# Side-chain replacements in a minibinder for gamma-glutamylcyclotransferase

The target is a gamma-glutamylcyclotransferase from Bacillota, or possibly one domain of it. Its binding site is built mostly from loops and helices and mixes charged with aromatic side chains.

Target sequence: MYYIAYGSNLNKEEMRNRCNDAKFVSLARLEDYTLTYRGNPGRAYLTVDKKKGDFVRVAVWDVSESDKKSLDEYEDYPYLYNCFEEKVSLENNKTITGFIYQMYDHFPICKPSDSYMERCKQGYRDMGWDDSILDF

Starting minibinder, 78 residues: QEEDKNLTEEDKAVIAELRKLLAEYFDLKKQGDDEKALAVAIKAINLYEGYNGKSERAHRLFIALVYSDPILYDIAYN

Co-folded model of the target and the binder:
């Protein structure tokens, strides 16, 4: 099954450790969303919010049912993050449907820890993206 | 999410109990039993506030609870 990652699970080392069966499929774009940090001050995490005309850079992983269970635990699903299916656009303009985690919007926008930020920045570098995109 | 690397036995016990209390709380809310749900939520808030370790998993369970309802947020922070 396809998993859509936009945060700490872009970090290849973390994803390998968290999901034993995971295989990288492709880079893609999540259209009409924007990146946001939500949570508690100094301990926020990445999420996506609807924003028409914007996009989020994502990786698509092929994961097992066992990997899905590990991801649900890591995301504290269904309490911290919700999970649903969404469509992402590939470089060849084809689409993939996969599951994505989104933090509930009742959590305030605030700053992540430096440690969490660096983990996500390593994920961006692992995918060949400019990590300064995460400095917002 | 931030990962915990060196969980103590206390950390594991607090995390397990918070997960149990959260599941119980949301189930009671779904049933409409707000009085019992509030009592369970207060137990969870007190457990977390008395816990010195403050592991990241415990913290995430705590914020998932207290941001779910303004009454709980007020109890926890005021």
């Amino acid at each position: 099954m396809y998993y859509i990652a936009y945060g700490s699970n872009l970090n290849k080392e973390e994803m390998r450790n968290r999901c034993n069966d995971a295989k990288f499929v492709s880079l893609a774009r999540l259209e009409d969303y924007t990146l946001t940090y939500r949570g508690n001050p100094g301990r926020a995490y990445l999420t996506v919010d609807k924003k028409k005309g914007d996009f989020v850079r994502v990786a698509v992983w092929d994961v097992s049912e066992s990997d899905k269970k590990s991801l649900d635990e890591y995301e504290d699903y269904p309490y911290l993050y919700n999970c649903f299916e969404e469509k992402v656009s590939l470089e060849n303009n084809k689409t993939i449907t996969g599951f994505i985690y989104q933090m509930y919007d009742h959590f305030p926008i605030c700053k992540p820890s430096d440690s969490y930020m660096e983990r996500c920045k390593q994920g961006y570098r692992d995918m060949g993206w400019d990590d300064s995109i995460l400095d917002f | 999410q931030e990962e915990d690397k060196n969980l103590t036995e206390e950390d594991k016990a607090v995390i397990a109990e918070l997960r149990k209390l959260l599941a119980e709380y949301f189930d009671l809310k779904k049933q409409g039993d707000d009085e019992k749900a509030l009592a369970v939520a207060i137990k969870a808030i007190n457990l977390y506030e008395g816990y010195n370790g403050k592991s990241e998993r415990a913290h995430r369970l705590f914020i998932a609870l207290v941001y779910s309802d303004p009454i709980l947020y007020d109890i926890a922070y005021n």

All structures and binding outcomes here are computed, not measured. Each variant is made from, and compared with, the current lead, which is initially the starting design.

1. Binder Arg57, in helix 3, forms a salt bridge with target Glu73. Does R57K push predicted affinity up or down? Result: Up. Lysine keeps that bridge, hydrogen-bonds to the Glu73 backbone and pairs with target Asp76, so it seems to fit this acidic patch better. R57K is carried forward.

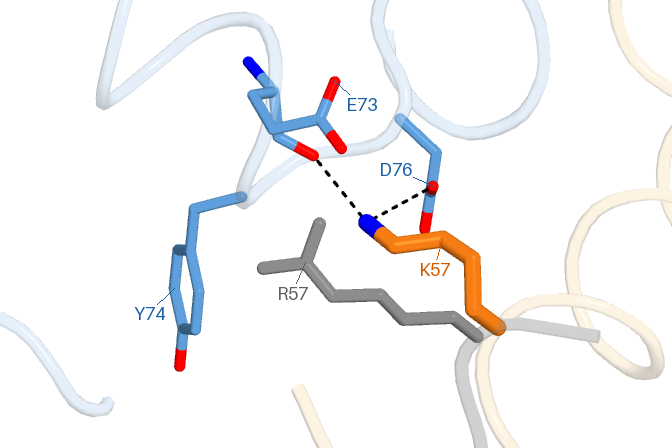
R57K, with the old side chain in gray, the new one in orange, and target Glu73, Tyr74 and Asp76 in blue. In every panel, a dashed line is a polar contact in that particular model; the discussion ignores those that don't recur across predictions.

2. Binder Glu56 forms a salt bridge with target Arg43. Is E56R predicted to be harmful or helpful? Result: Harmful, apparently. The new arginine sits close to Arg43, probably turning attraction into repulsion. Glu56 stays.

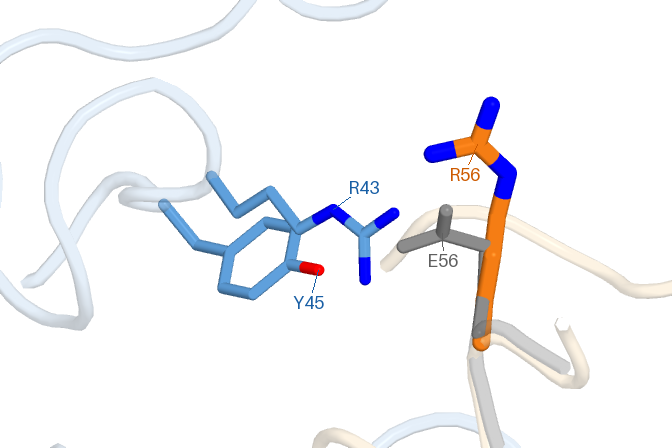
E56R beside target Arg43 and Tyr45.

3. In helix 1, binder Arg19 pairs with target Glu73. What does R19Y do to binding? Result: It leaves predicted binding about unchanged. Tyrosine gives up the salt bridge and rests against target Tyr79, which may be an even trade. The current lead stands.

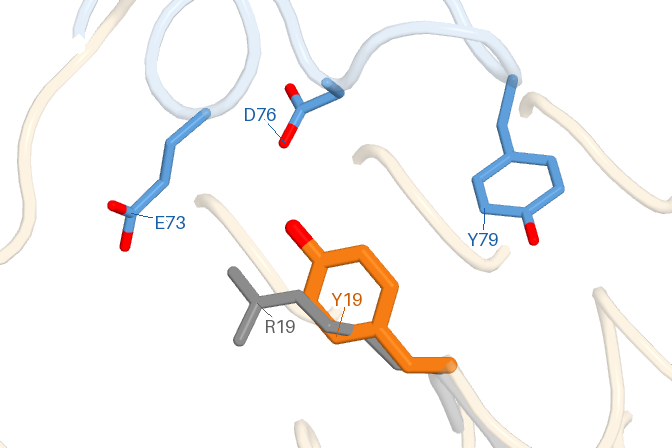
R19Y with target Glu73, Asp76 and Tyr79.

4. Binder Glu2 hydrogen-bonds to target Ser113 and pairs with target Arg119. True or false: the E2M variant and the current lead are expected to bind about equally? Result: True, about equally. Methionine leans on target Tyr116, and binder Gln1 gains a hydrogen bond to target Tyr81, perhaps offsetting the lost polar contacts. Glu2 is retained.

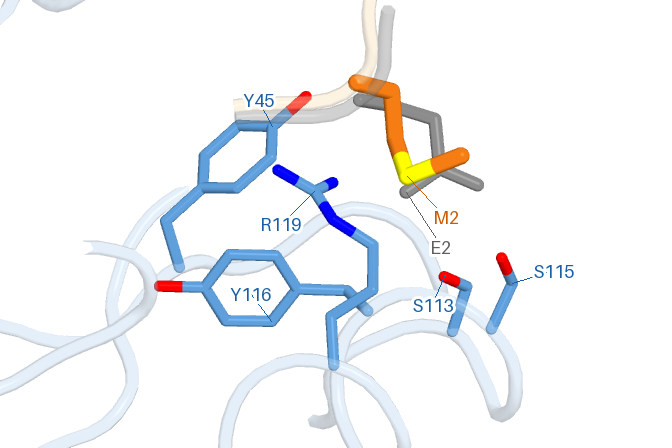
E2M among target Ser113, Ser115, Tyr116 and Arg119.

5. Binder Tyr77, in helix 4, only grazes target Asn40. Would Y77N help or hurt the modelled interaction? Result: Neither, really. Asparagine makes no lasting contact with the target, and there was probably little to lose. The replacement is not kept.

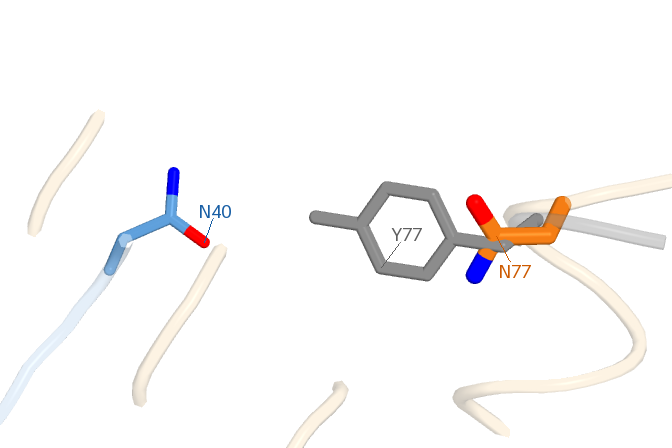
Y77N with target Asn40.

6. Binder Arg19 still has its salt bridge to target Glu73. Is the R19K variant predicted to bind worse than the current lead? Result: No, it is better. Lysine preserves the bridge, and a backbone hydrogen bond appears between binder Ala23 and target Tyr79. Being slimmer than arginine or tyrosine, lysine may let helix 1 settle more snugly. This variant becomes the current lead.

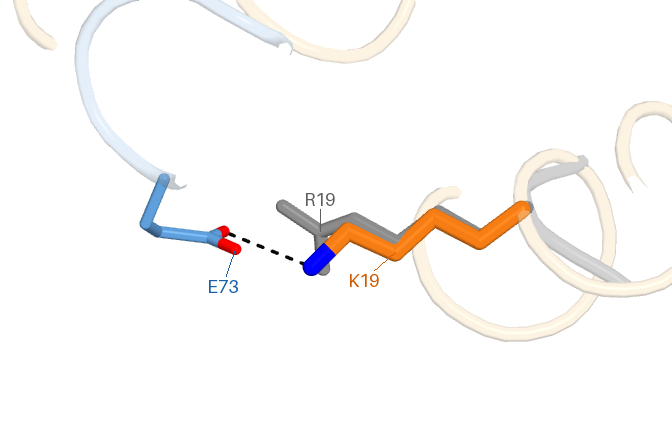
R19K beside target Glu73.

7. Binder Gln1 lies against target Tyr45, Tyr74, Glu75 and Tyr81, hydrogen-bonding through its side chain to all but Tyr45. Does Q1P move predicted affinity up or down? Result: Up. Proline loses those bonds but keeps the packing, along with backbone hydrogen bonds to target Tyr74 and Arg119. No added contact explains the gain, though a rigid ring may suit this aromatic niche. Q1P joins the current lead.

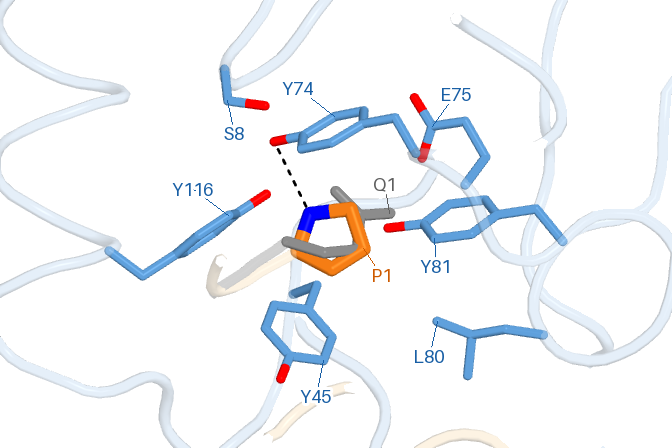
Q1P among target Tyr45, Tyr74, Glu75 and Tyr81.

8. Binder Tyr67, in helix 3, hydrogen-bonds to target Asn40 and sits against target Phe107 and Pro108. Is Y67S harmful or helpful to computed binding? Result: Very harmful, apparently. Serine reaches only Phe107, and binder His59 and Ile63 lose their packing against Asn40. Removing the ring likely leaves a gap that loosens the surrounding interface. Tyr67 stays.

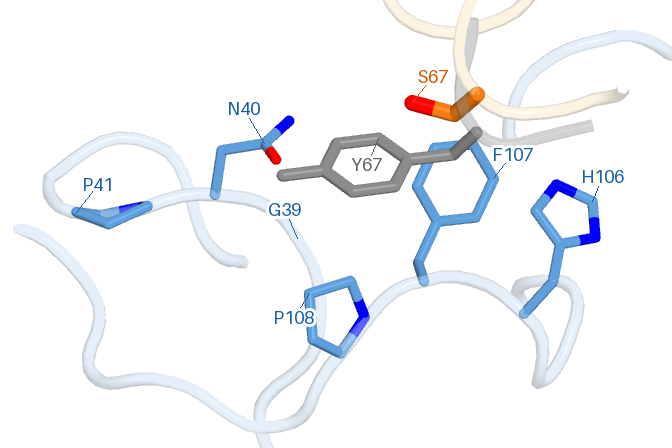
Y67S with target Asn40, Phe107 and Pro108.

9. On the same helix, binder Ala64 touches target Tyr79. What does A64V do to binding? Result: It impairs predicted binding. Valine contacts target Leu80 as well as Tyr79, but the hydrogen bond between binder Ala23 and Tyr79 disappears. The branched side chain may crowd that tyrosine out of place. Alanine is kept.

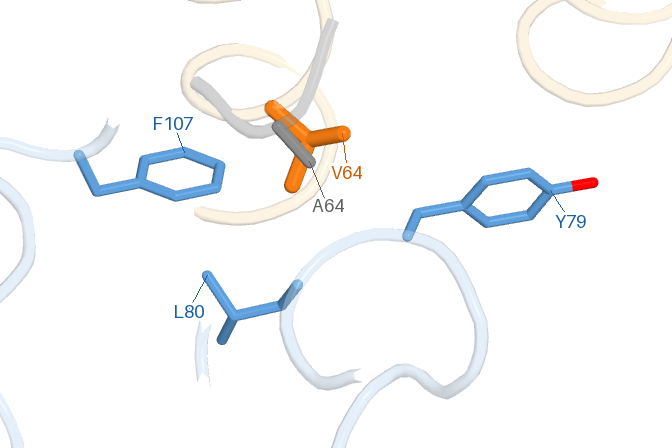
A64V beside target Tyr79, Leu80 and Phe107.

10. Binder Ser68, also in helix 3, just brushes target His106. True or false: the S68R variant and the current lead bind about equally? Result: False; the variant is predicted to bind worse. Arginine makes only glancing contact with target Tyr104 and His106, which does not explain the decline. The current lead is unchanged.

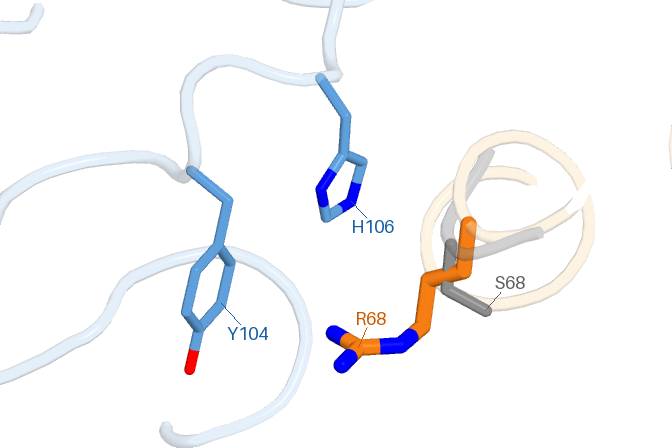
S68R with target Tyr104 and His106.

11. Binder Ala39, in helix 2, has no persistent contact with the target. Would A39E help or hurt the predicted interaction? Result: Neither, really. Glutamate finds no partner either, presumably because it lies too far from the interface. Ala39 remains.

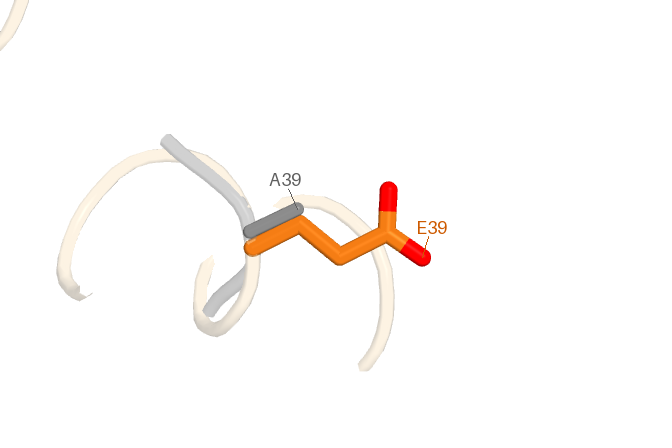
A39E, with no target residue near enough to draw.

12. In the binder's opening loop, Glu3 pairs with target Arg18 and touches target Tyr74, but sits near the like-charged target Glu14. Is the E3D variant expected to bind worse than the current lead? Result: No, it is about equivalent. The shorter aspartate keeps the salt bridge while losing both the Tyr74 contact and the close approach to Glu14, effects that may cancel. It is not adopted.

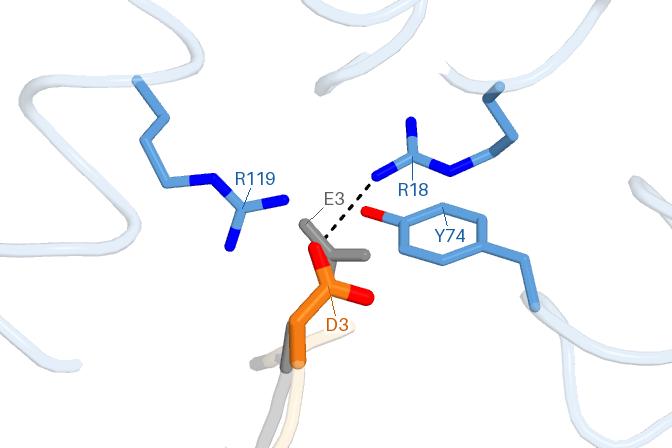
E3D beside target Arg18, Tyr74 and Arg119.

13. E3L removes the charge that binder Glu3 holds near target Arg18 and Glu14. Does it push computed affinity up or down? Result: Neither direction, it seems. Leucine nestles against target Tyr74 and Arg119, while the Arg18 salt bridge goes, as does binder Glu2's bridge to Arg119. Added packing and reduced repulsion plausibly make up the difference. Glu3 stays.

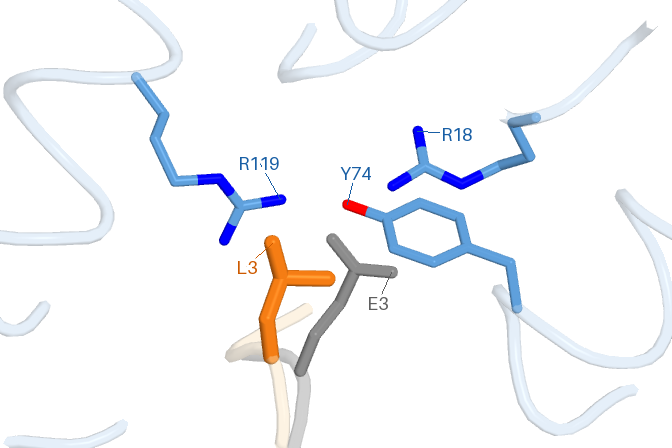
E3L with target Arg18, Tyr74 and Arg119.

14. Binder Lys57 bridges target Glu73 and Asp76 and hydrogen-bonds to the Glu73 backbone. Is K57H predicted to be harmful or helpful? Result: Harmful, apparently. Histidine offers only a hydrogen bond to Asp76, and binder Ala23 loses its bond to target Tyr79. Shorter and mostly uncharged, histidine is probably a poor match for these acids. Lysine is retained.

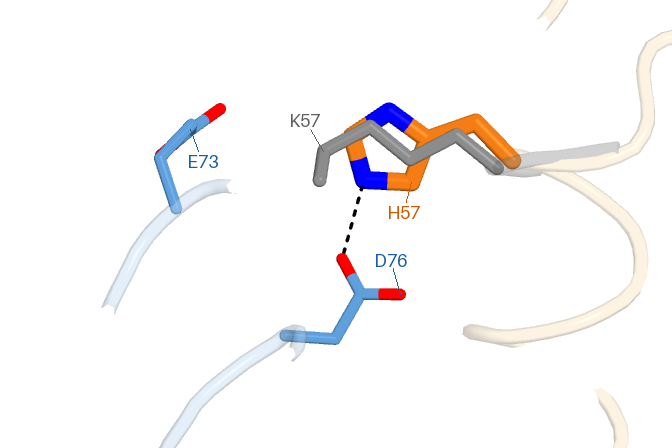
K57H beside target Glu73 and Asp76.

15. Binder Tyr67 hydrogen-bonds to target Asn40 and lays its ring against target Phe107 and Pro108. What does Y67F do to binding? Result: It leaves modelled binding about unchanged. Phenylalanine loses the hydrogen bond but preserves the packing, and binder His59 now hydrogen-bonds to Asn40. Taken with Y67S, this suggests that the ring matters much more than the hydroxyl. The current lead keeps tyrosine.

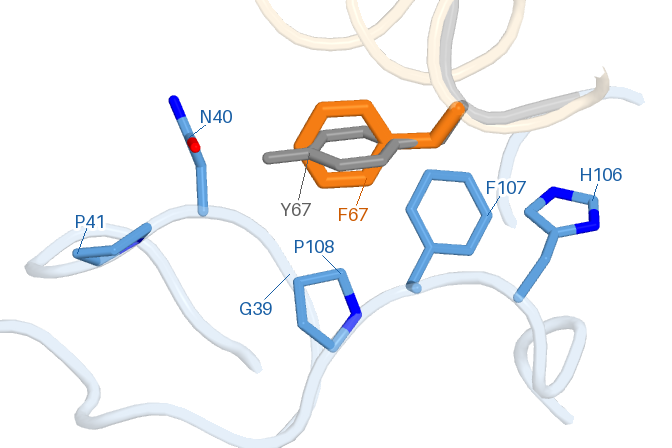
Y67F among target Asn40, Phe107 and Pro108.

16. Binder Leu22, in helix 1, rests on target Tyr79. Would L22D help or hurt the predicted interaction? Result: Hurt, by a wide margin. Aspartate still touches Tyr79, but binder Ala23's hydrogen bond to that residue is lost. The likely cost is drawing a charge out of water and against an aromatic ring, where leucine supplied a nonpolar surface. Leu22 stays.

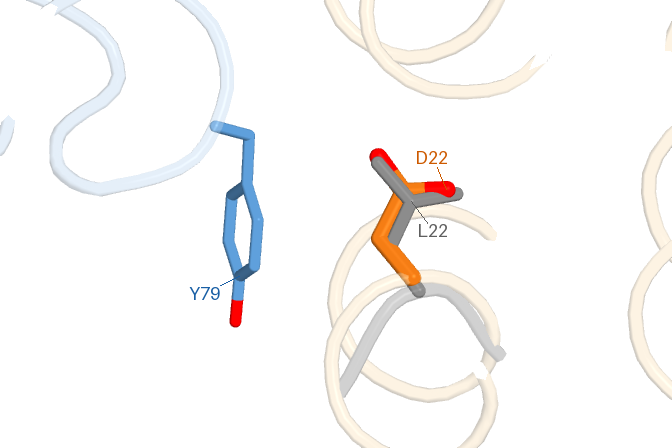
L22D beside target Tyr79.

The best design overall is Q1P+R19K+R57K. It is predicted to bind far better than the starting design, and its interface is modelled with confidence.

Final sequence: PEEDKNLTEEDKAVIAELKKLLAEYFDLKKQGDDEKALAVAIKAINLYEGYNGKSEKAHRLFIALVYSDPILYDIAYN

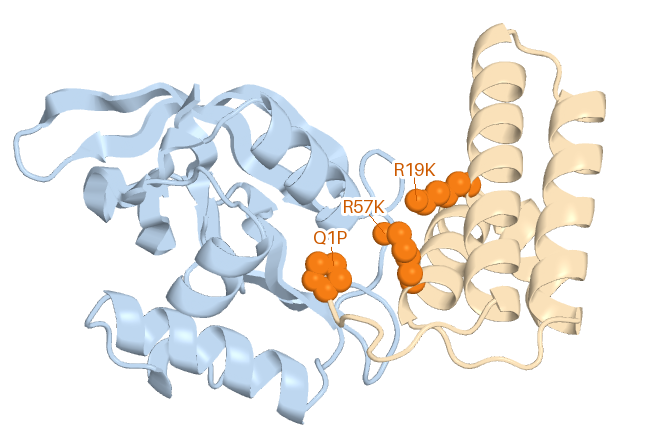
The final complex, with the target in pale blue, the binder in pale orange and the side chains that differ from the start as orange spheres.

For this target, the predictions favor nonpolar packing supported by complementary charges. Binder position 67 needs an aromatic ring against target Phe107 and Pro108. Around target Tyr79, the favored binder residues are a hydrophobic leucine at 22 and a small alanine at 64. Lysines at binder positions 19 and 57 best suit the acidic patch of target Glu73 and Asp76, glutamate at 56 complements target Arg43, and proline at 1 suits the target's cluster of tyrosines.

Binder positions 2, 3, 39 and 77 tolerate the replacements tried, without predicted gain. In the binder, the predictions argue most strongly against losing the ring at 67 or placing an acid at 22. They also disfavor arginine at 56 or 68, histidine at 57 and added bulk at 64.